Recognition of a DsbA-like thioredoxin domain by a minibinder

A protein surface that combines a β-strand with aromatic and aliphatic side chains poses a double problem. A partner must satisfy the strand's backbone hydrogen bonds, which demand exact geometry, while fitting the nonpolar groups around it. The target here is a DsbA-like thioredoxin domain-containing protein from Pseudomonas aeruginosa, and the binder has 64 residues.

Target sequence: MSIVPGVVHSLYGDAKARWTINEYADLECPFCKLYTPRLKRWVDSHPDVNLVWRHLPLQMHGEAARHQARLVECAGIQGGAKAFWSAIDAIFAQSTGNGGGLPGGTLDFPELDQARLEKCAKDMDLVDQLIKTNIGKRPANSPSERQL

Starting binder: MLEELILRILNLPDDEPFDVDDPRTIIIIIMNDGVMVRHTKRVRLVTRVDELFDALKMFKEERR

A model of the two together, with the target as the first chain:
């Protein structure tokens, strides 16, 4: 019954669209903040395309980017794709960026149960979550394709 | 190689295979020095928003 967190909730647009854009993006990156709203508008005007957010928290942005990825996943768990994408928008609006993170260390997100959101984000193992939700897996299992 | 870069950036095990060559998908990787846009084996590196959308349109319009 449970939908795998981040995979279903990370979809923006029509699930049946012929094309999928996989956006690998960091919530602390100024280019991601610039490009993501424009990608969403472009997808809105192209009904044969949808968009999937894939977390790419860069090491240079430290724990701020990783914490924010957990917040977005937890928002999706609590409130589905609408909350997932609203959390992305809220983080871009509230964060200092470039690794500076959210002022005060918390996201102001009144659409959800704030305490539940923060506890989920504190407790989440991001690496395990990314493995579960990831990431364009190859359909065939061949030893020569598993590589170094 | 793209698979290895993504896995390394994400700090994930390198035994998790990617299929970055699915012809129905376009991969966008947004980095500090530009944006990589990929469809199958075709790659564009862009630094402006209008270039991004030109690349997306081009990749959707398969060879005519």
């Amino acid at each position: 019954m449970s939908i795998v967190p981040g995979v279903v909730h990370s979809l923006y647009g029509d699930a049946k669209a012929r094309w999928t854009i996989n956006e690998y993006a960091d919530l602390e990156c100024p280019f991601c903040k610039l490009y993501t709203p424009r990608l969403k508008r472009w997808v809105d005007s192209h009904p044969d395309v949808n968009l999937v957010w894939r977390h790419l928290p860069l090491q240079m942005h430290g724990e701020a980017a990783r914490h924010q990825a957990r917040l977005v996943e937890c928002a999706g768990i609590q409130g589905g794709a609408k909350a997932f994408w609203s959390a992305i928008d809220a983080i871009f609006a509230q964060s200092t960026g470039n690794g500076g993170g959210l002022p005060g260390g918390t996201l102001d997100f009144p659409e959800l149960d704030q305490a539940r959101l923060e506890k989920c984000a504190k407790d989440m193992d991001l690496v395990d979550q990314l493995i579960k939700t990831n990431i364009g897996k190859r359909p065939a299992n061949s030893p020569s394709e598993r590589q170094l | 190689m793209l698979e290895e870069l993504i896995l390394r950036i994400l700090n994930l095990p390198d035994d998790e295979p990617f299929d970055v060559d699915d012809p129905r998908t376009i991969i966008i990787i947004i980095m500090n020095d530009g944006v990589m846009v990929r469809h199958t084996k075709r790659v564009r590196l862009v630094t402006r928003v209008d270039e991004l959308f030109d690349a997306l349109k081009m990749f959707k319009e398969e060879r005519r």

At the outset, binder residues 24 to 30 pair with the target's backbone at Thr20, Asn22 and Tyr24, while the binder's second helix lies against target Tyr35, Arg38, Leu39 and Trp42. Each variant is made from the current lead, the best design so far, and compared with it. Structures and outcomes alike are computed, and none is confirmed by experiment.

1. The Val49Pro substitution is predicted to boost affinity. At the start of the binder's second helix, proline touches target Tyr35 and Arg38 just as valine does, although the pose shifts. The contacts do not explain the gain, but proline suits a helix's first turn and may stiffen it. This variant becomes the lead.

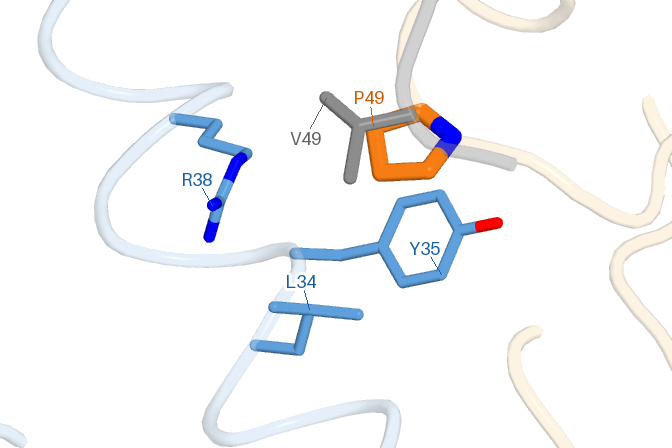
Val49Pro beside target Leu34, Tyr35 and Arg38, with the old side chain gray, the new one orange and target residues blue. Throughout, dashed lines are the polar contacts of just the one model drawn; only those that persist from model to model count as bonds in the text.

2. Asn32Ile yields a binder expected to grip the target far less firmly than the current lead. Asparagine, in the loop after the binder's first strand, rests against target Phe31; with isoleucine, no reliable binding mode emerges. Asparagine readily adopts turn conformations that β-branched residues resist, so the loop may be distorted. Asn32 stays.

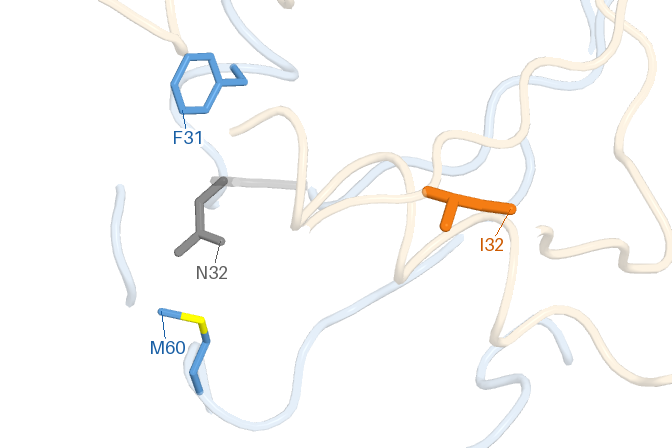
Asn32Ile, laid onto the earlier pose, near target Phe31 and Met60.

3. For Pro49Phe, the forecast is weaker binding. The binder's phenylalanine still meets target Tyr35 and Arg38, in a shifted pose. Since proline also outperforms valine, its constrained backbone may matter more here than added nonpolar surface. Pro49 is retained.

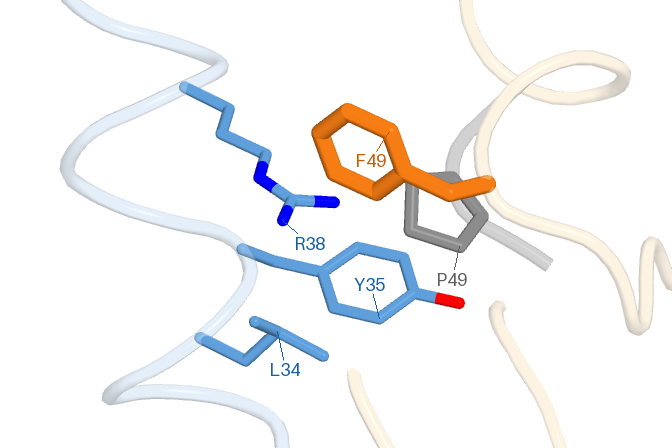
Pro49Phe beside target Leu34, Tyr35 and Arg38.

4. Carrying Glu16Asp/Arg48Thr, the binder is improved in predicted binding. Both positions lie in loops. Asp16 gives up glutamate's hydrogen bond to target Tyr24, Thr48 preserves a backbone hydrogen bond to target Tyr35, and binder Phe18 leaves target Arg54 as the pose moves. These contacts offer no reason for the gain, and neither substitution can be credited alone. Both are carried forward.

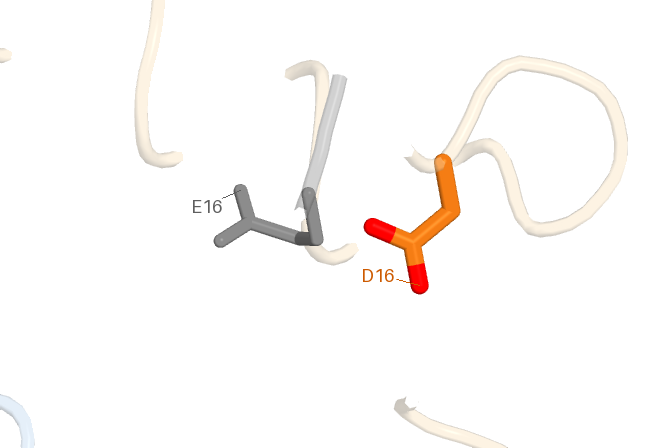
Glu16Asp, with the old binder laid onto the new pose and no target residue close enough to draw.

5. After Pro13Ala/Phe18Ile, the modelled interface is plausibly more stable. Neither original residue holds a steady contact, whereas Ala13, in the binder's first helix, reaches target Tyr24, and loop residue Ile18 reaches target Asn22. In the adjusted pose, binder Ile26 gains target Ile21 while binder Ile28 loses target Leu39. Removing proline may regularize the helix, though the two effects cannot be separated. The pair joins the lead.

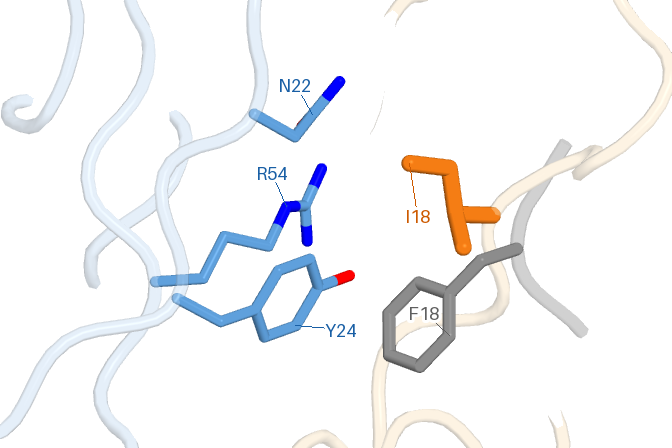
Phe18Ile near target Asn22, Tyr24 and Arg54, with the old binder laid onto the new pose.

6. Introduced into the binder, Phe53Tyr severely compromises computed affinity. Phenylalanine in the second helix lies against target Arg38, Leu39 and Trp42. Tyrosine hydrogen-bonds to the backbone of Arg38 but loses Leu39, and the binder's Ile9, Ala13 and Ile30 shed contacts with target Leu56, Tyr24 and Tyr35, respectively. Accommodating the hydroxyl apparently displaces the binder, at a cost the new bond cannot repay. Phe53 remains.

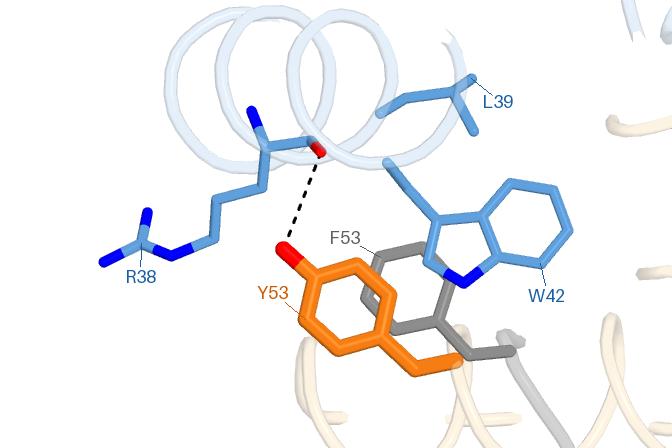
Phe53Tyr among target Arg38, Leu39 and Trp42.

7. The Asp16Ala/Ile29Gln pair is predicted to reduce affinity sharply. Binder loop residue Asp16, which in the current lead touches target Val4, gives way to an alanine with no lasting contact. On the first strand, Gln29 keeps target Tyr24 and adds Leu56, while binder Ile9 and Leu10 lose Leu56 and Tyr24, respectively. A polar amide may disturb this nonpolar cluster, but the loop change could also contribute. Neither is kept.

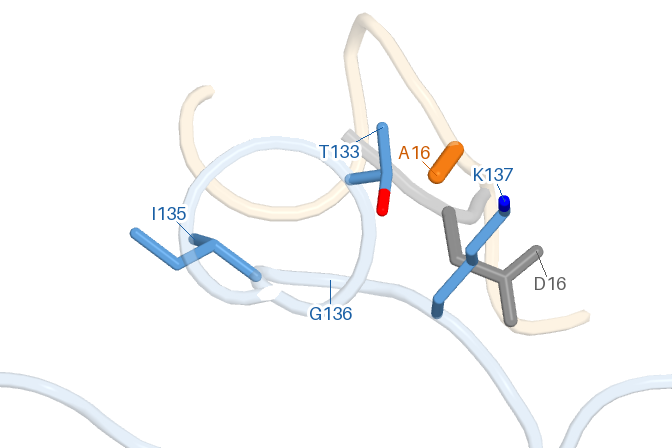
Asp16Ala near target Thr133, Ile135, Gly136 and Lys137, with the old binder laid onto the new pose.

8. Ile18Ser/Ile30Val yields a binder modelled as holding the target less firmly. Ser18 forfeits target Asn22. The shorter Val30 retains the strand's backbone bond to Tyr24 and its contacts with target Phe31, Cys32 and Tyr35, but lets go of Glu23. The first helix also rearranges, with binder Ile9 replacing Leu10 and Ala13 against Tyr24. Both substitutions remove nonpolar surface, and either might be responsible. The lead is unchanged.

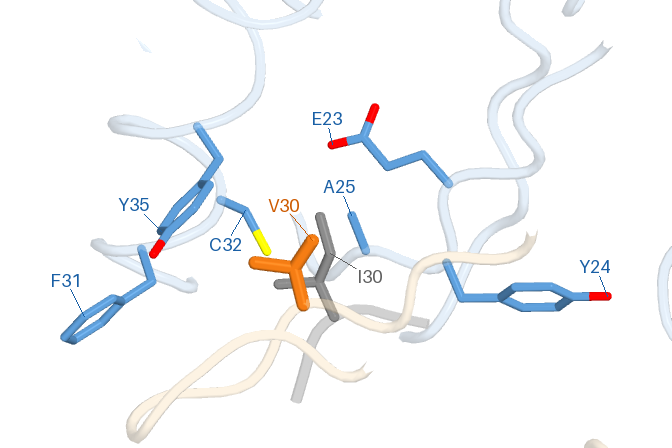
Ile30Val amid target Glu23, Tyr24, Phe31, Cys32 and Tyr35.

9. For Ala13Gly/His39Leu, the prediction is much weaker binding. Gly13 loses target Tyr24, and the binder's new Leu39, on the second strand, does not maintain histidine's contact with target Trp19. The pose shifts, breaking the backbone hydrogen bond from binder Thr47 to target Tyr35. Glycine may loosen the helix and leucine may fit the indole poorly, in unknown proportions. Both are discarded.

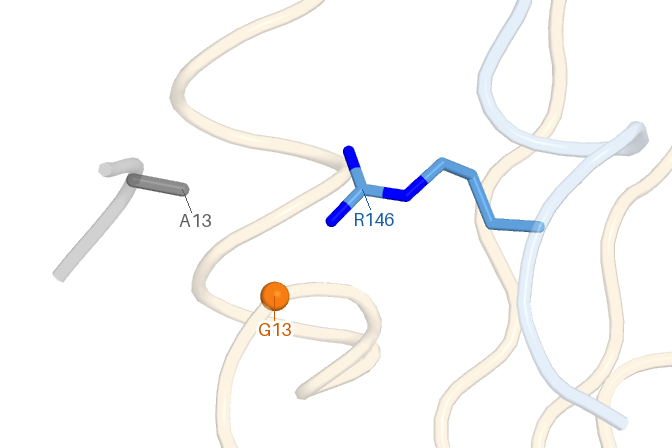
Ala13Gly near target Arg146, with the old binder laid onto the new pose.

10. With Leu10Ile, the binder is expected to bind better than the current lead. Either isomer touches target Tyr24 from the first helix, so the visible difference lies nearby: binder Leu12 now meets target Leu148, and binder Asp14 rests against Tyr24 and hydrogen-bonds to it. The altered branching probably seats this end of the helix more snugly. Ile10 is adopted.

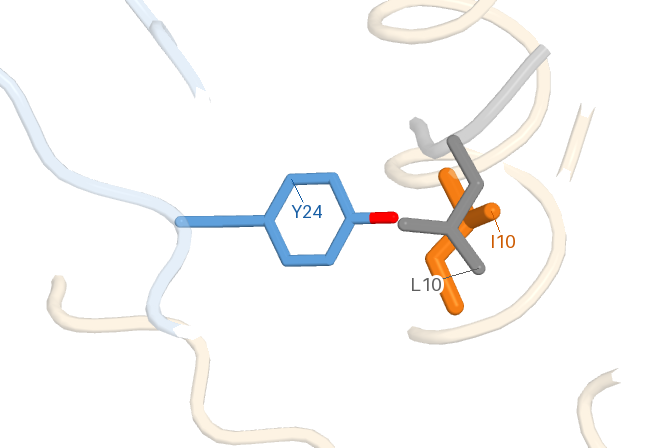
Leu10Ile beside target Tyr24.

11. Following Ile9His, the computed interface is plausibly less stable. Isoleucine in the binder's first helix contacts target Leu56 and Leu148, and histidine holds neither. Binder Leu12 also loses Leu148, while Ala13's contact and Asp14's hydrogen bond with target Tyr24 disappear. A polar ring seems a poor replacement for an aliphatic anchor that supports its neighbors. Ile9 stays.

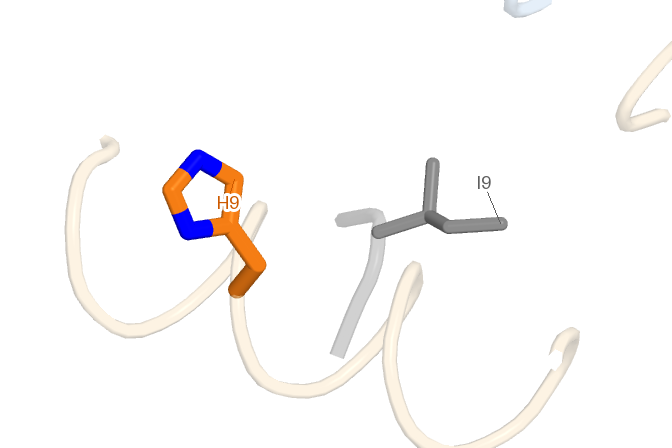
Ile9His, with the old binder laid onto the new pose and no target residue within drawing range.

12. Placed in the binder, Arg24Ala leaves predicted affinity about the same. This loop residue, just before the first strand, bonds to target Thr20 through the backbone, which alanine does equally well. The arginine side chain therefore appears dispensable. With no gain, the lead keeps Arg24.

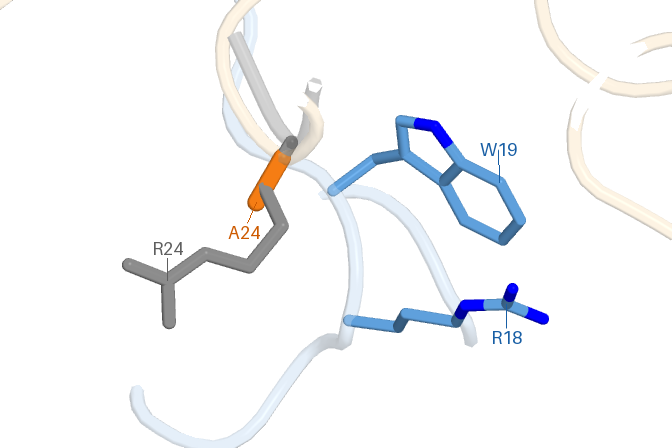
Arg24Ala near target Arg18 and Trp19.

13. The Ile28Val/Phe53Leu combination is predicted to spare affinity. Val28 keeps the strand pairing and target Ile21 but loses Leu39, and the helical Leu53 keeps only target Trp42. New contacts may compensate, among them binder Pro49 with target Leu34 and a salt bridge from binder Asp50 to target Arg38. In this pairing, a smaller hydrocarbon at position 53 is tolerated, unlike the earlier tyrosine. The lead stands.

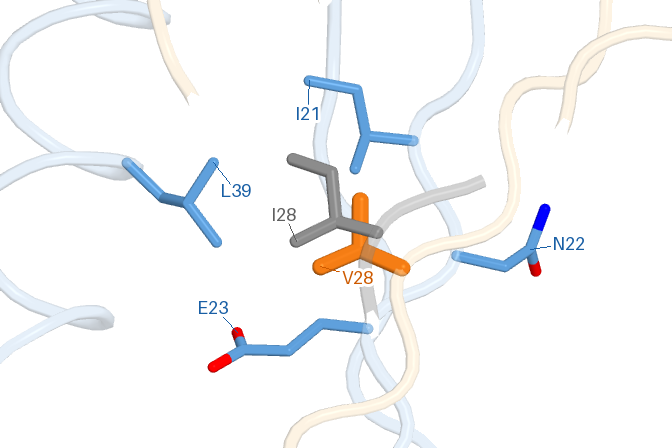
Ile28Val near target Ile21, Asn22, Glu23 and Leu39.

14. Ile29Leu/Lys60Arg gives a binder with a looser predicted grip. Leu29 still touches target Tyr24. Arg60, late in the second helix, preserves target Trp19 and the salt bridge to target Asp48 but trades target Val49 for Trp42. Binder Asn32 also moves from target Phe31 to Met60. Leucine's lower strand propensity is one possible cause, though the contacts single out neither substitution. Both are set aside.

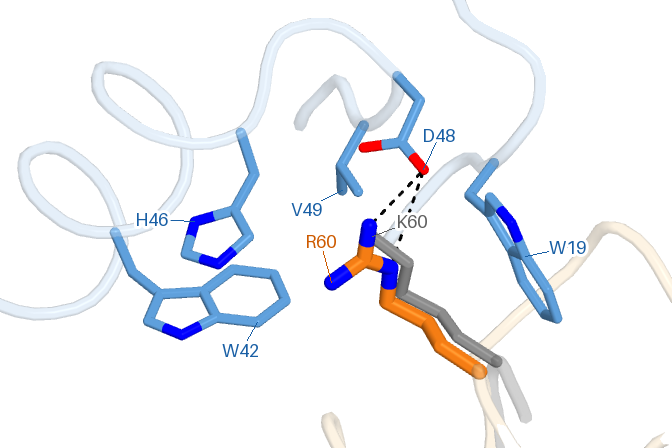
Lys60Arg among target Trp19, Trp42, His46, Asp48 and Val49.

15. For Ile9Thr, the computed outlook is weaker binding. Like histidine, threonine loses target Leu56 and Leu148, and the same neighboring interactions of binder Leu12, Ala13 and Asp14 lapse. Threonine shares isoleucine's β-branch, so branching alone seems insufficient, and the site likely needs nonpolar bulk. Ile9 is retained.

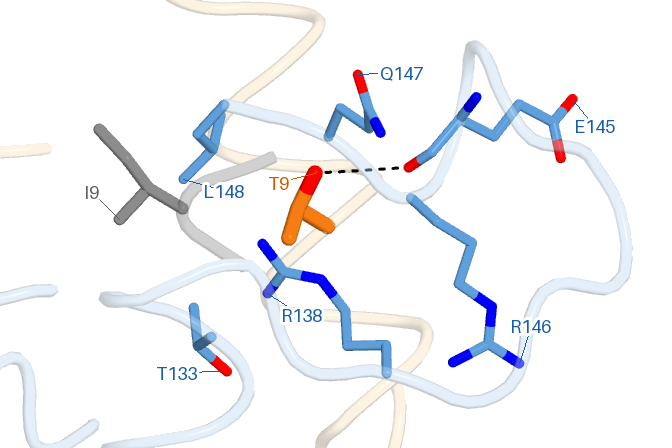
Ile9Thr near target Arg138, Gln147 and Leu148, with the old binder laid onto the new pose.

16. Bearing Ile30Val/Leu56Phe, the binder is essentially unchanged in predicted binding. Val30 keeps its backbone bond and target Phe31 and Cys32 but loses Glu23 and Tyr35. In the second helix, Phe56 adds target Leu39 to leucine's partners, Ile21 and Trp42. The larger ring may offset the smaller strand residue, or valine may cost little, which would implicate Ile18Ser in variant 8. Neither substitution is adopted.

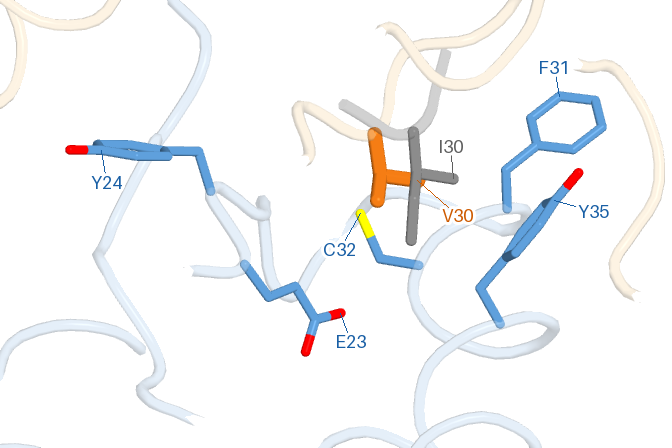
Ile30Val amid target Glu23, Tyr24, Phe31, Cys32 and Tyr35.

17. With Leu52Phe/Lys60Val, the modelled complex is plausibly less stable. In the second helix, Phe52 adds target Leu39 to its Tyr35 contact, while Val60 gains target Trp42 but cannot form the salt bridge to Asp48. Binder Asn32 loses target Phe31, and binder Thr47 loses its bond to Tyr35. The missing charge or crowding by the ring could be at fault; charge alone does not rescue variant 14. The lead stands.

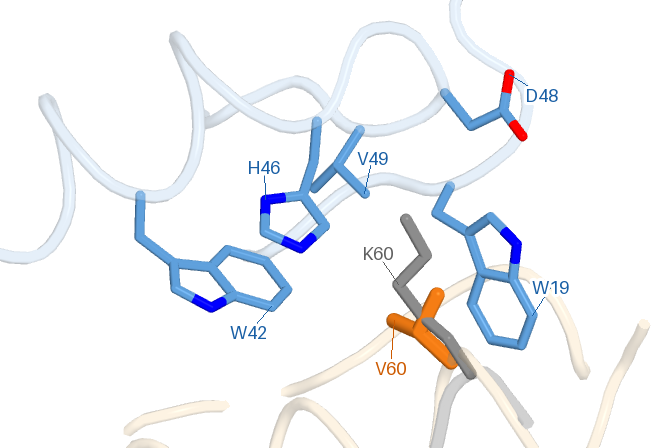
Lys60Val among target Trp19, Trp42, His46, Asp48 and Val49.

The best design overall is variant 10, which carries Leu10Ile/Pro13Ala/Glu16Asp/Phe18Ile/Arg48Thr/Val49Pro. It is predicted to bind far better than the starting design, through a confidently modelled interface.

Final binder: MLEELILRIINLADDDPIDVDDPRTIIIIIMNDGVMVRHTKRVRLVTTPDELFDALKMFKEERR

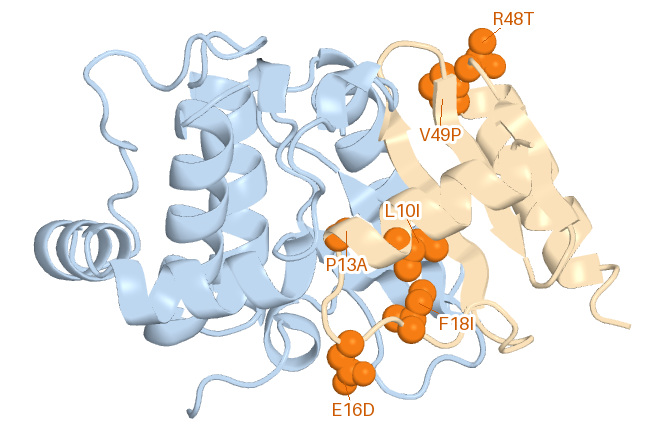
The final complex, with the target pale blue, the binder pale orange and side chains that differ from the start as orange spheres.

For this target, the predictions favor a backbone-paired strand flanked by closely fitted nonpolar side chains. Binder residues 24, 26, 28 and 30 supply the hydrogen bonds to target Thr20, Asn22 and Tyr24. Position 24 needs no long side chain, and valine at 28 or 30 is tolerated in some combinations. The first helix does best with Ile9 against target Leu56 and Leu148, and with Ile10, Ala13 and the hydrogen-bonding Asp14 gathered around target Tyr24. The second helix favors proline at 49, beside target Tyr35 and Arg38, and hydrocarbon side chains at 53 and 56, toward target Trp42.

The predictions argue against polar residues at binder position 9, tyrosine at 53, phenylalanine at 49 and isoleucine in place of Asn32. Ile18, Ile29, His39, Leu52 and Lys60, the last paired with target Asp48, are also worth keeping, although the evidence for each comes only from double substitutions.